# Editing a nanobody against Desgi_0110

The target is the nucleoid-associated protein Desgi_0110 from Eubacteriales.

Target sequence: MMNNMGNFMPLVQELQEQLKKMTVKVSAGEGAVQIVMNGNQEVVQLHFKPESVQDPARLAQLTTEAFNEGMRESKKMVREQLSKLTGGLAIPTVPGLI

Starting nanobody, with both chains numbered sequentially: QVQLVESGGGLVQAGGSLRLSCAASGRTAGILGMGWFRQAPGKEREFVAVVRVGSGRTDYAHSVKGRFTISRDNAKNTVYLQMNSLKPEDTAVYYCAVLQIPSLLDLETYWGQGTQVTVSS

Computed backbone of the complex, before any changes:
Amino acid sequence: MMNNMGNFMPLVQELQEQLKKMTVKVSAGEGAVQIVMNGNQEVVQLHFKPESVQDPARLAQLTTEAFNEGMRESKKMVREQLSKLTGGLAIPTVPGLI
Amino acid sequence: QVQLVESGGGLVQAGGSLRLSCAASGRTAGILGMGWFRQAPGKEREFVAVVRVGSGRTDYAHSVKGRFTISRDNAKNTVYLQMNSLKPEDTAVYYCAVLQIPSLLDLETYWGQGTQVTVSS
Repeated sequence: MMNNMGNFMPLVQELQEQLKKMTVKVSAGEGAVQIVMNGNQEVVQLHFKPESVQDPARLAQLTTEAFNEGMRESKKMVREQLSKLTGGLAIPTVPGLI
Repeated sequence: QVQLVESGGGLVQAGGSLRLSCAASGRTAGILGMGWFRQAPGKEREFVAVVRVGSGRTDYAHSVKGRFTISRDNAKNTVYLQMNSLKPEDTAVYYCAVLQIPSLLDLETYWGQGTQVTVSS
């Protein structure tokens, strides 16, 4: 039953919306690859410098680096937001979780 | 597990007041919101009031707005429901509930055992 959580659903929806709107921007290769990632760990934008596409192997390496950094920064951002929403209590980081 | 204990229920005449309390204990980290629900005989459990832990923002069911006030004591993980101008239709078992993130993969609602409120005409 959707209202088994009662009207906690607005709080859940607010959290989901906040995480989608929150972003981090990361880069690799002195800006050769730039990624914007949201709190749901979705890539919102990916940009390459035009000259970077001339070396596909290096571009792939830099994109991998930027993606992994984006994942770390997104998780950090989400932890900080959840700390605010729970009144300052830290939620422990556990490997394999956000 | 978080554990919730309600208190403050009882019998009161119409127009009277009661104050319910709910103390959260045990694993209390990650609570996003605390609230009150109620269930009258033969009816489904319904929302009464909620307070958001971080912002303190509150919401109420239309039927209780202006008569009931939810509040929270941050230091004690305790939520209160001040019920004024009580009507016989407020008669119900009142349940405390919390919305919690016990881990980042999970959102859970936890319930107390309930406290009876009876409003006589």

All structures here are computed, and every effect on binding is a prediction drawn from them rather than a measurement.

## G35D + G54P

The binder's Gly35 grazes target Phe8, and its Gly54 forms a backbone hydrogen bond with target Leu85. Suppose someone swaps in aspartate and proline, respectively: is that an upgrade?

No, it is a large predicted downgrade, with no reliable binding pose. Aspartate may bring a charge against the aromatic ring, and proline may distort the bonded backbone, but their effects cannot be separated.

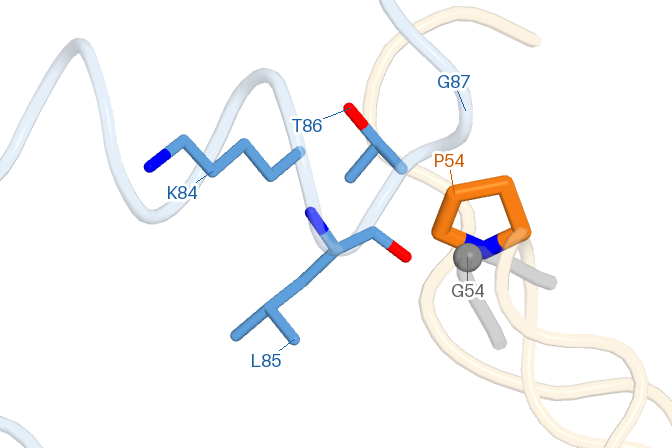
G54P overlaid on the earlier pose near target Lys84, Leu85, Thr86 and Gly87, with the old residue gray, the new orange and the target blue. Each close-up shows one of several predicted models, with close polar atoms joined by dashes; only those that persist from model to model count as bonds in the text.

## L32P + V98L

Binder Leu32, in CDR1, rests against target Leu85 and Thr86, while binder Val98 skims target Phe8. If built, would this variant beat the running best?

Probably not; it is predicted to fall short, and its placement is uncertain. Proline could lose leucine's reach or bend the loop, though either edit may be responsible.

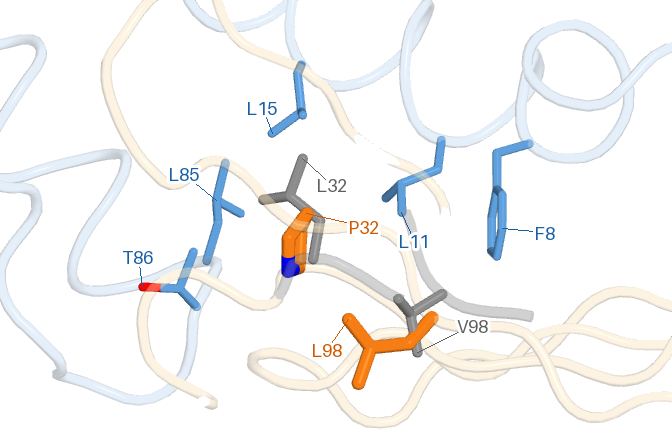
L32P + V98L with target Phe8, Leu11, Leu15, Leu85 and Thr86.

## G54Q + A97V

Binder Gly54 bonds to the backbone of target Leu85, and binder Ala97 sits against target Phe8. Does enlarging both hurt or help?

It hurts predicted binding badly, and no convincing pose emerges. Position 54 may need glycine's backbone freedom, or valine may crowd Phe8.

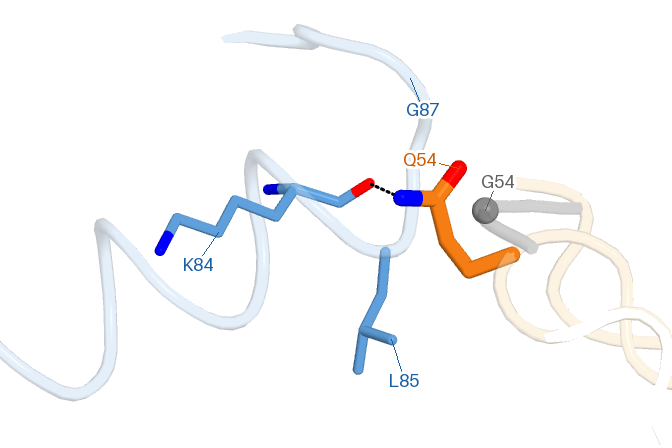
G54Q with target Lys84, Leu85 and Gly87.

## L104I

Leu104, in the binder's CDR3, leans on target Ile98. Does isoleucine strengthen or weaken the complex?

Neither, in the prediction, so the starting design remains the running best. Ile104 keeps Ile98 and adds target Leu82, while binder Leu99 loses target Val12. The gain and loss may cancel.

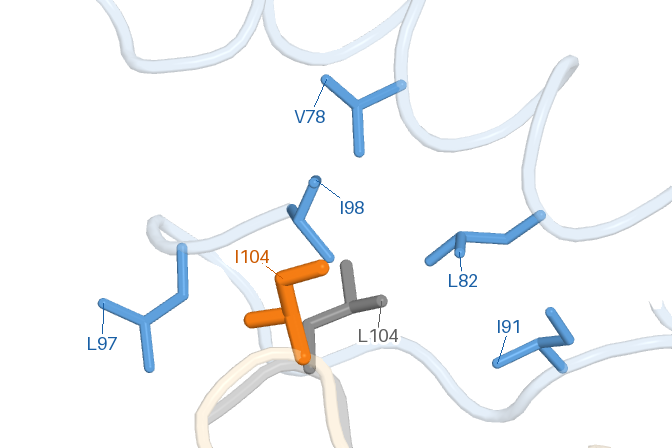
L104I with target Val78, Leu82 and Ile98.

## G35I

Binder Gly35 only just meets target Phe8. What is the binding outcome of putting isoleucine there?

A large predicted reduction, with no dependable pose. Glycine's lack of a side chain probably leaves room for the target's ring, so even a faint contact can mark a sensitive position.

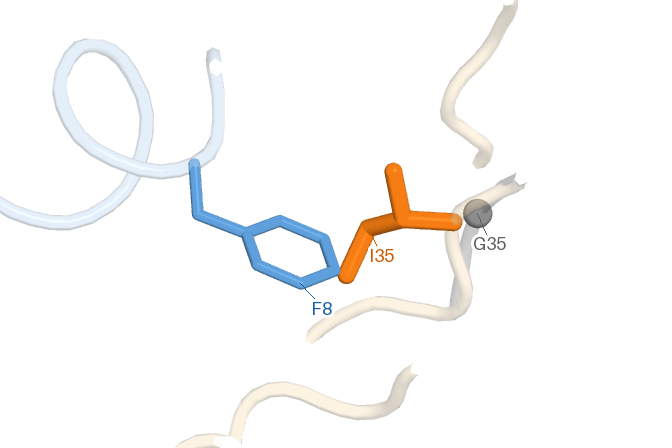
G35I overlaid on the earlier pose beside target Phe8.

## R52M + V98A

Binder Arg52, in CDR2, lies against target Leu11 and forms a salt bridge with target Glu14. Binder Val98 brushes target Phe8. Suppose they become methionine and alanine: is that an upgrade?

No, the computed downgrade is steep, and the pose is unresolved. Methionine is hydrophobic but cannot form the salt bridge, a plausible cost, although V98A may contribute.

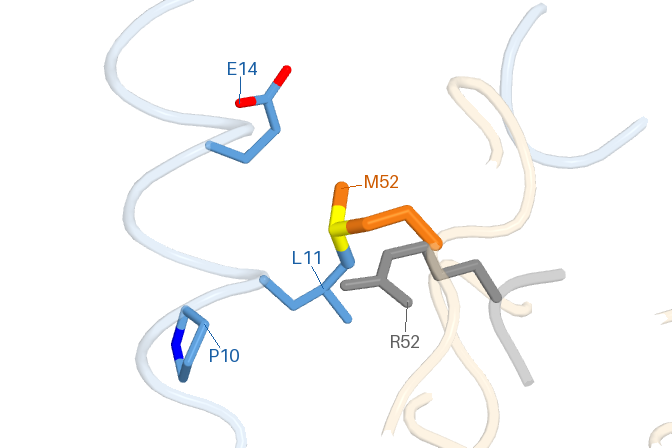
R52M with target Pro10, Leu11 and Glu14.

## G33L

Binder Gly33 lightly touches target Phe8 and Leu11. Would a variant with leucine here beat the running best?

Probably not; it is expected to bind less well and has no trustworthy pose. Leucine suits these hydrophobic neighbors chemically, but there may be no space for it.

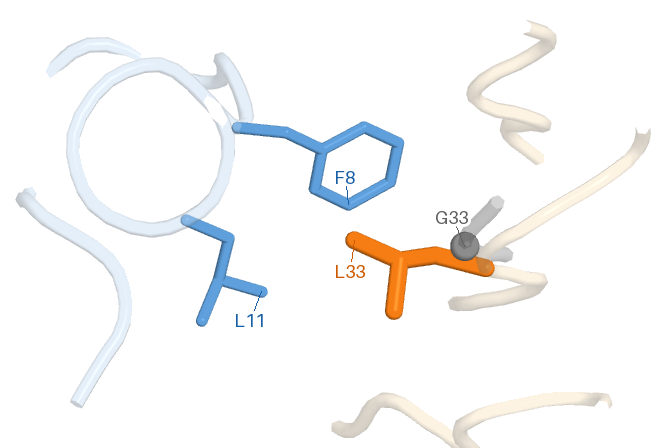
G33L with target Phe8 and Leu11.

## L32I

Binder Leu32 contacts target Leu85 and Thr86. Does its isomer, isoleucine, hurt or help?

It hurts predicted binding, leaving the binder's placement in doubt. Since size is unchanged, shape is the likely cause: isoleucine branches right beside the backbone, whereas leucine carries its bulk farther out.

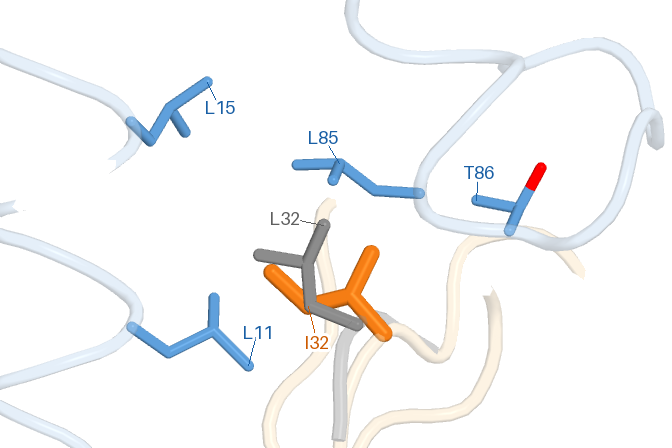
L32I with target Leu11, Leu15, Leu85 and Thr86.

## R52G

Binder Arg52 engages both Leu11 and Glu14 on a target helix. Does removing its side chain strengthen or weaken the complex?

It weakens the modeled complex, and no clear pose results. Glycine offers neither packing nor charge, which suggests that arginine's long, positively tipped chain suits this mixed hydrophobic and acidic surface.

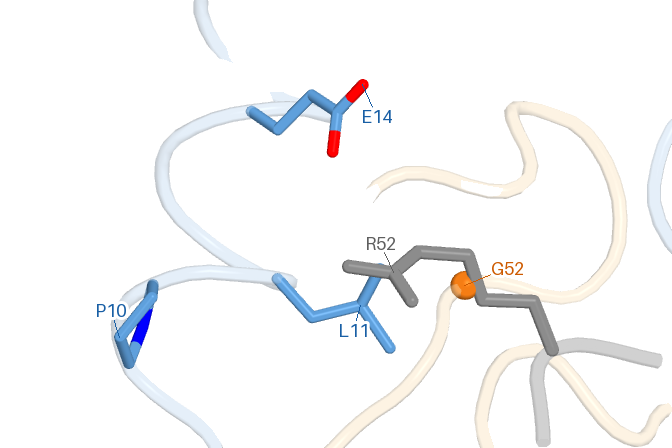
R52G with target Pro10, Leu11 and Glu14.

## L99S

Leu99, in the binder's CDR3, nestles among target Phe8, Leu11 and Val12. What is the outcome of changing it to serine?

A sharp reduction in predicted binding, without a reliable pose. Small, polar serine probably leaves this hydrophobic patch poorly covered.

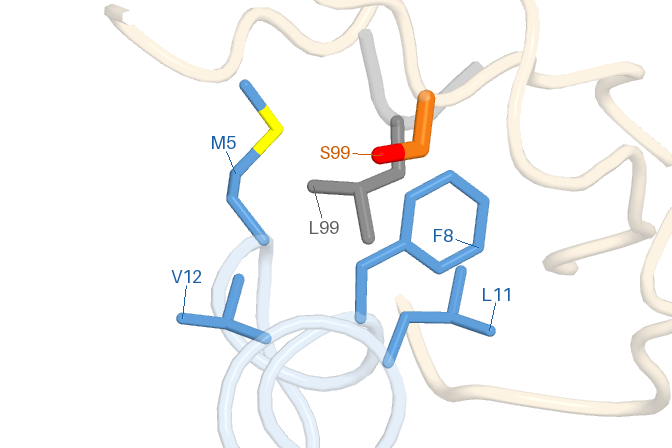
L99S with target Met5, Phe8, Leu11 and Val12.

## T109V

Binder Thr109 flanks target Phe8. Suppose valine takes its place: is that an upgrade?

No, it is a predicted downgrade, with an uncertain pose. Valine keeps the shape but trades a hydroxyl for a methyl. The hydroxyl may matter, although threonine's contacts do not show why.

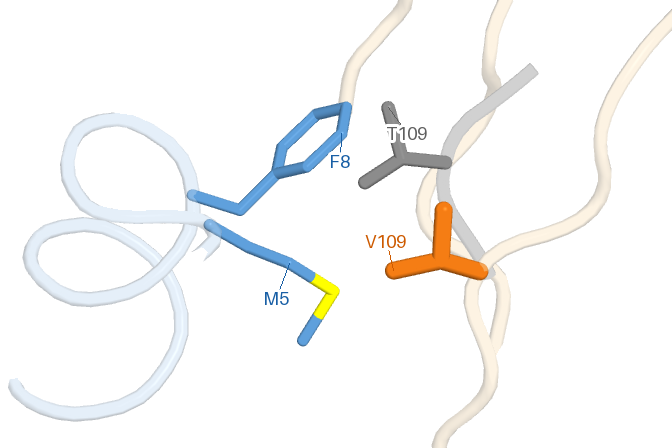
T109V with target Met5 and Phe8.

## A29V

Ala29, in the binder's CDR1, makes glancing contact with target Leu89. Would the valine variant beat the running best?

Probably not; they are predicted to be about even, so alanine stays. Val29 merely skims target Ala90 and Pro92, apparently exchanging one marginal loop contact for others.

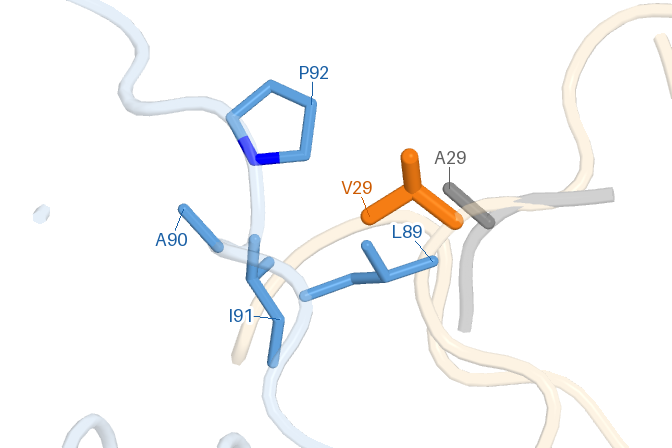
A29V with target Leu89, Ala90, Ile91 and Pro92.

## G30A

Binder Gly30 grazes target Thr86 and Leu89. Does alanine hurt or help?

Neither, by prediction, and the edit is dropped. Ala30 retains those light contacts and brushes target Ile91, probably burying too little surface to matter.

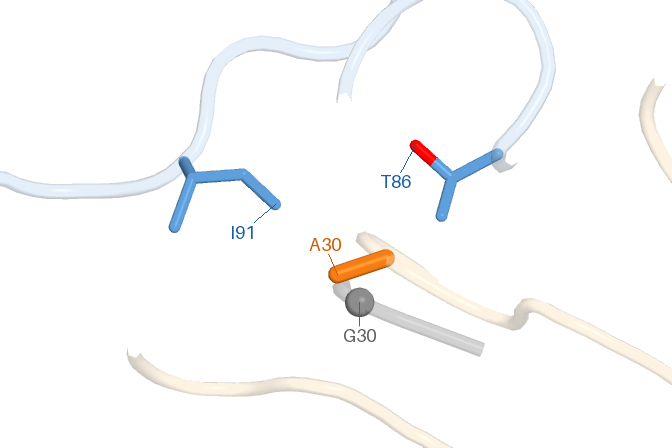
G30A with target Thr86 and Ile91.

## T109S

Binder Thr109 rests on target Phe8. Does serine strengthen or weaken the complex?

It does neither in the model, so threonine stays. Ser109 still meets Phe8 and adds a hydrogen bond to the backbone of target Asn4. Alongside T109V, this suggests that the hydroxyl matters more than the methyl.

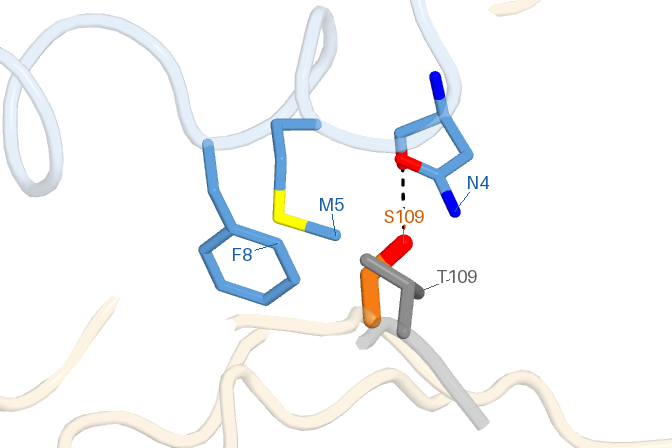
T109S with target Asn4, Met5 and Phe8.

## I101V

Ile101, in the binder's CDR3, presses against target Leu82. What is the outcome of trimming it to valine?

A predicted improvement, making this the running best. Val101 keeps Leu82, and binder Leu104 gains target Val78, although binder Leu99 loses target Val12. The shorter side chain may let the loop settle more comfortably against the helix bearing Val78 and Leu82.

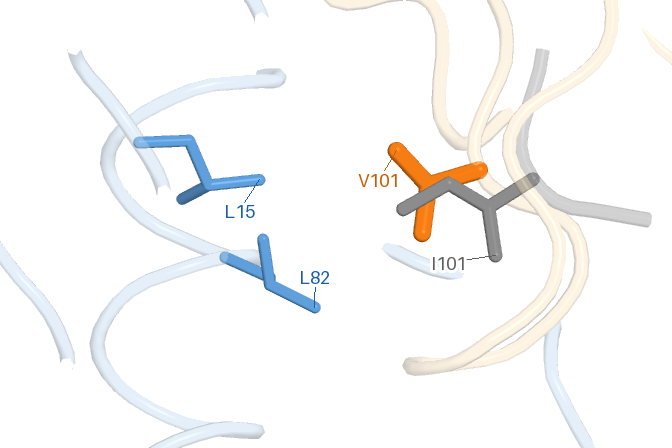
I101V with target Leu15 and Leu82.

## L32A

With I101V in place, binder Leu32 still lies against target Leu85 and Thr86. Suppose alanine is swapped in: is that an upgrade?

No, it is a severe predicted downgrade, with no credible pose. A lone methyl probably cannot span the gap that leucine fills.

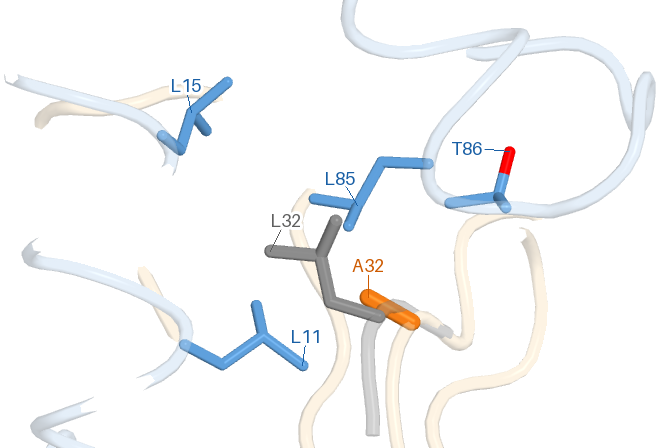
L32A with target Leu11, Leu15, Leu85 and Thr86.

## L104W

Binder Leu104 now sits against target Val78. Would a tryptophan variant beat the running best?

Probably not; predicted binding is about level, and leucine stays. Trp104 reaches target Lys75, Val78 and Ile98, yet the wider contact brings no clear gain. As with isoleucine, the position seems tolerant of different hydrophobic shapes.

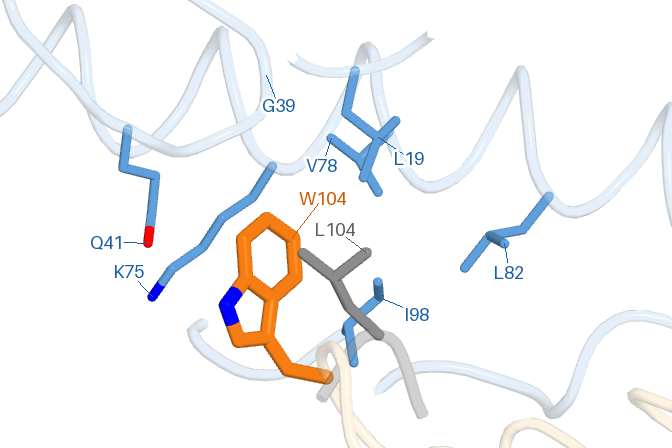
L104W with target Lys75, Val78, Leu82 and Ile98.

## L32Y

Binder Leu32 covers target Leu85 and Thr86. Does tyrosine hurt or help?

It helps predicted binding and joins I101V in the running best. Tyr32 lies against target Leu11, Leu15 and Leu85 and hydrogen-bonds to target Glu14. Its ring probably bridges the helices in a way that the shorter proline, isoleucine and alanine cannot.

The pose also shifts. In the binder's framework, Phe37 and Arg45 gain contact with target Gly6, the arginine through a hydrogen bond to its backbone, and Phe47 trades contact with target Asn7 for a backbone hydrogen bond with target Met5. Binder Val50 and Leu107 lose their packing against target Leu11 and Val12, respectively.

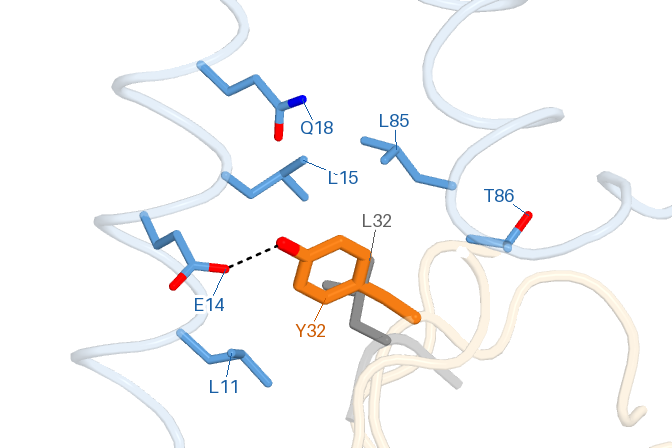
L32Y with target Leu11, Glu14, Leu15, Gln18, Leu85 and Thr86.

## P102T + L107S

In the binder's CDR3, Pro102 skims target Leu89 and Ala90, and Leu107 brushes target Val12 and Leu15. Do threonine and serine here strengthen or weaken the complex?

They strengthen the predicted complex, and both are kept. Thr102 only grazes target Ile91, and Ser107 target Val12. Elsewhere, binder Tyr32 gains a hydrogen bond to target Gln18, and binder Val101 reaches target Leu89. The benefit may be indirect, through a loop adjustment, and neither edit can be credited alone.

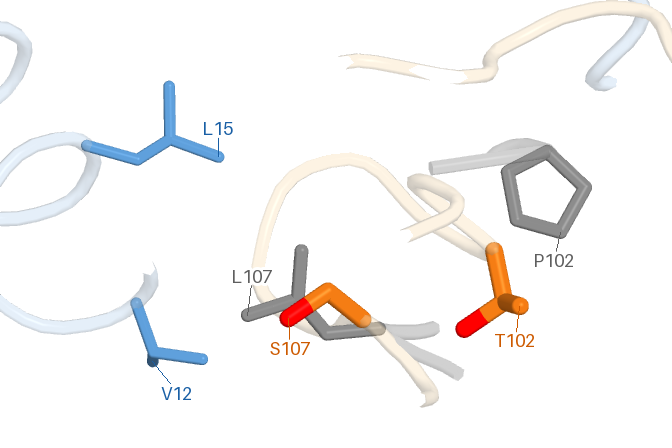
P102T + L107S with target Val12 and Leu15.

## What the target wants from a binder

The best design overall carries L32Y + I101V + P102T + L107S. It is predicted to bind far better than the start, with a confidently modeled interface.

Final sequence: QVQLVESGGGLVQAGGSLRLSCAASGRTAGIYGMGWFRQAPGKEREFVAVVRVGSGRTDYAHSVKGRFTISRDNAKNTVYLQMNSLKPEDTAVYYCAVLQVTSLLDSETYWGQGTQVTVSS

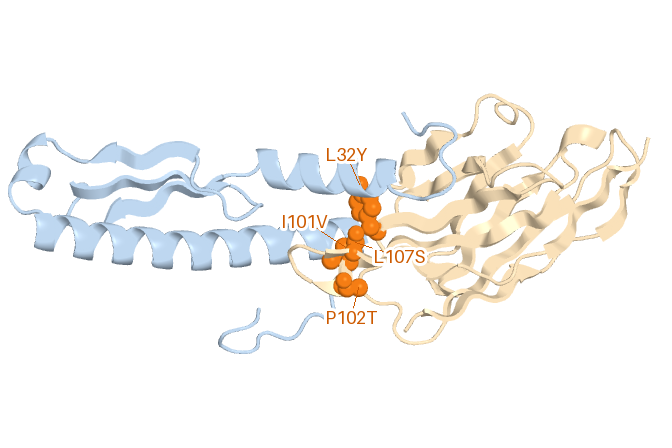
The final complex, with the target pale blue, the binder pale orange and the side chains that differ from the start as orange spheres.

The predictions favor a snug, largely hydrophobic seat for target Phe8, built from binder Phe37, Val50, Ala97 and Leu99, with glycines at 33 and 35 apparently leaving room. Around target Leu11 and Glu14, they favor side chains that combine packing with polar bonds: the binder's Tyr32 and Arg52, supported by a salt bridge from its Arg57.

Along the target helix from Lys75 to Thr86, the favored binder keeps the backbone bond from Gly54, a compact valine at 101 and a hydrophobic residue at 104. Extra bulk at binder positions 29, 30 or 104 brings no predicted gain, while threonine at 102 and serine at 107 are favored as a pair.

The predictions argue against filling in binder Gly33 or Gly35, placing a short or beta-branched residue at 32, stripping Arg52 of its side chain, making 99 small and polar, or removing the hydroxyl at 109.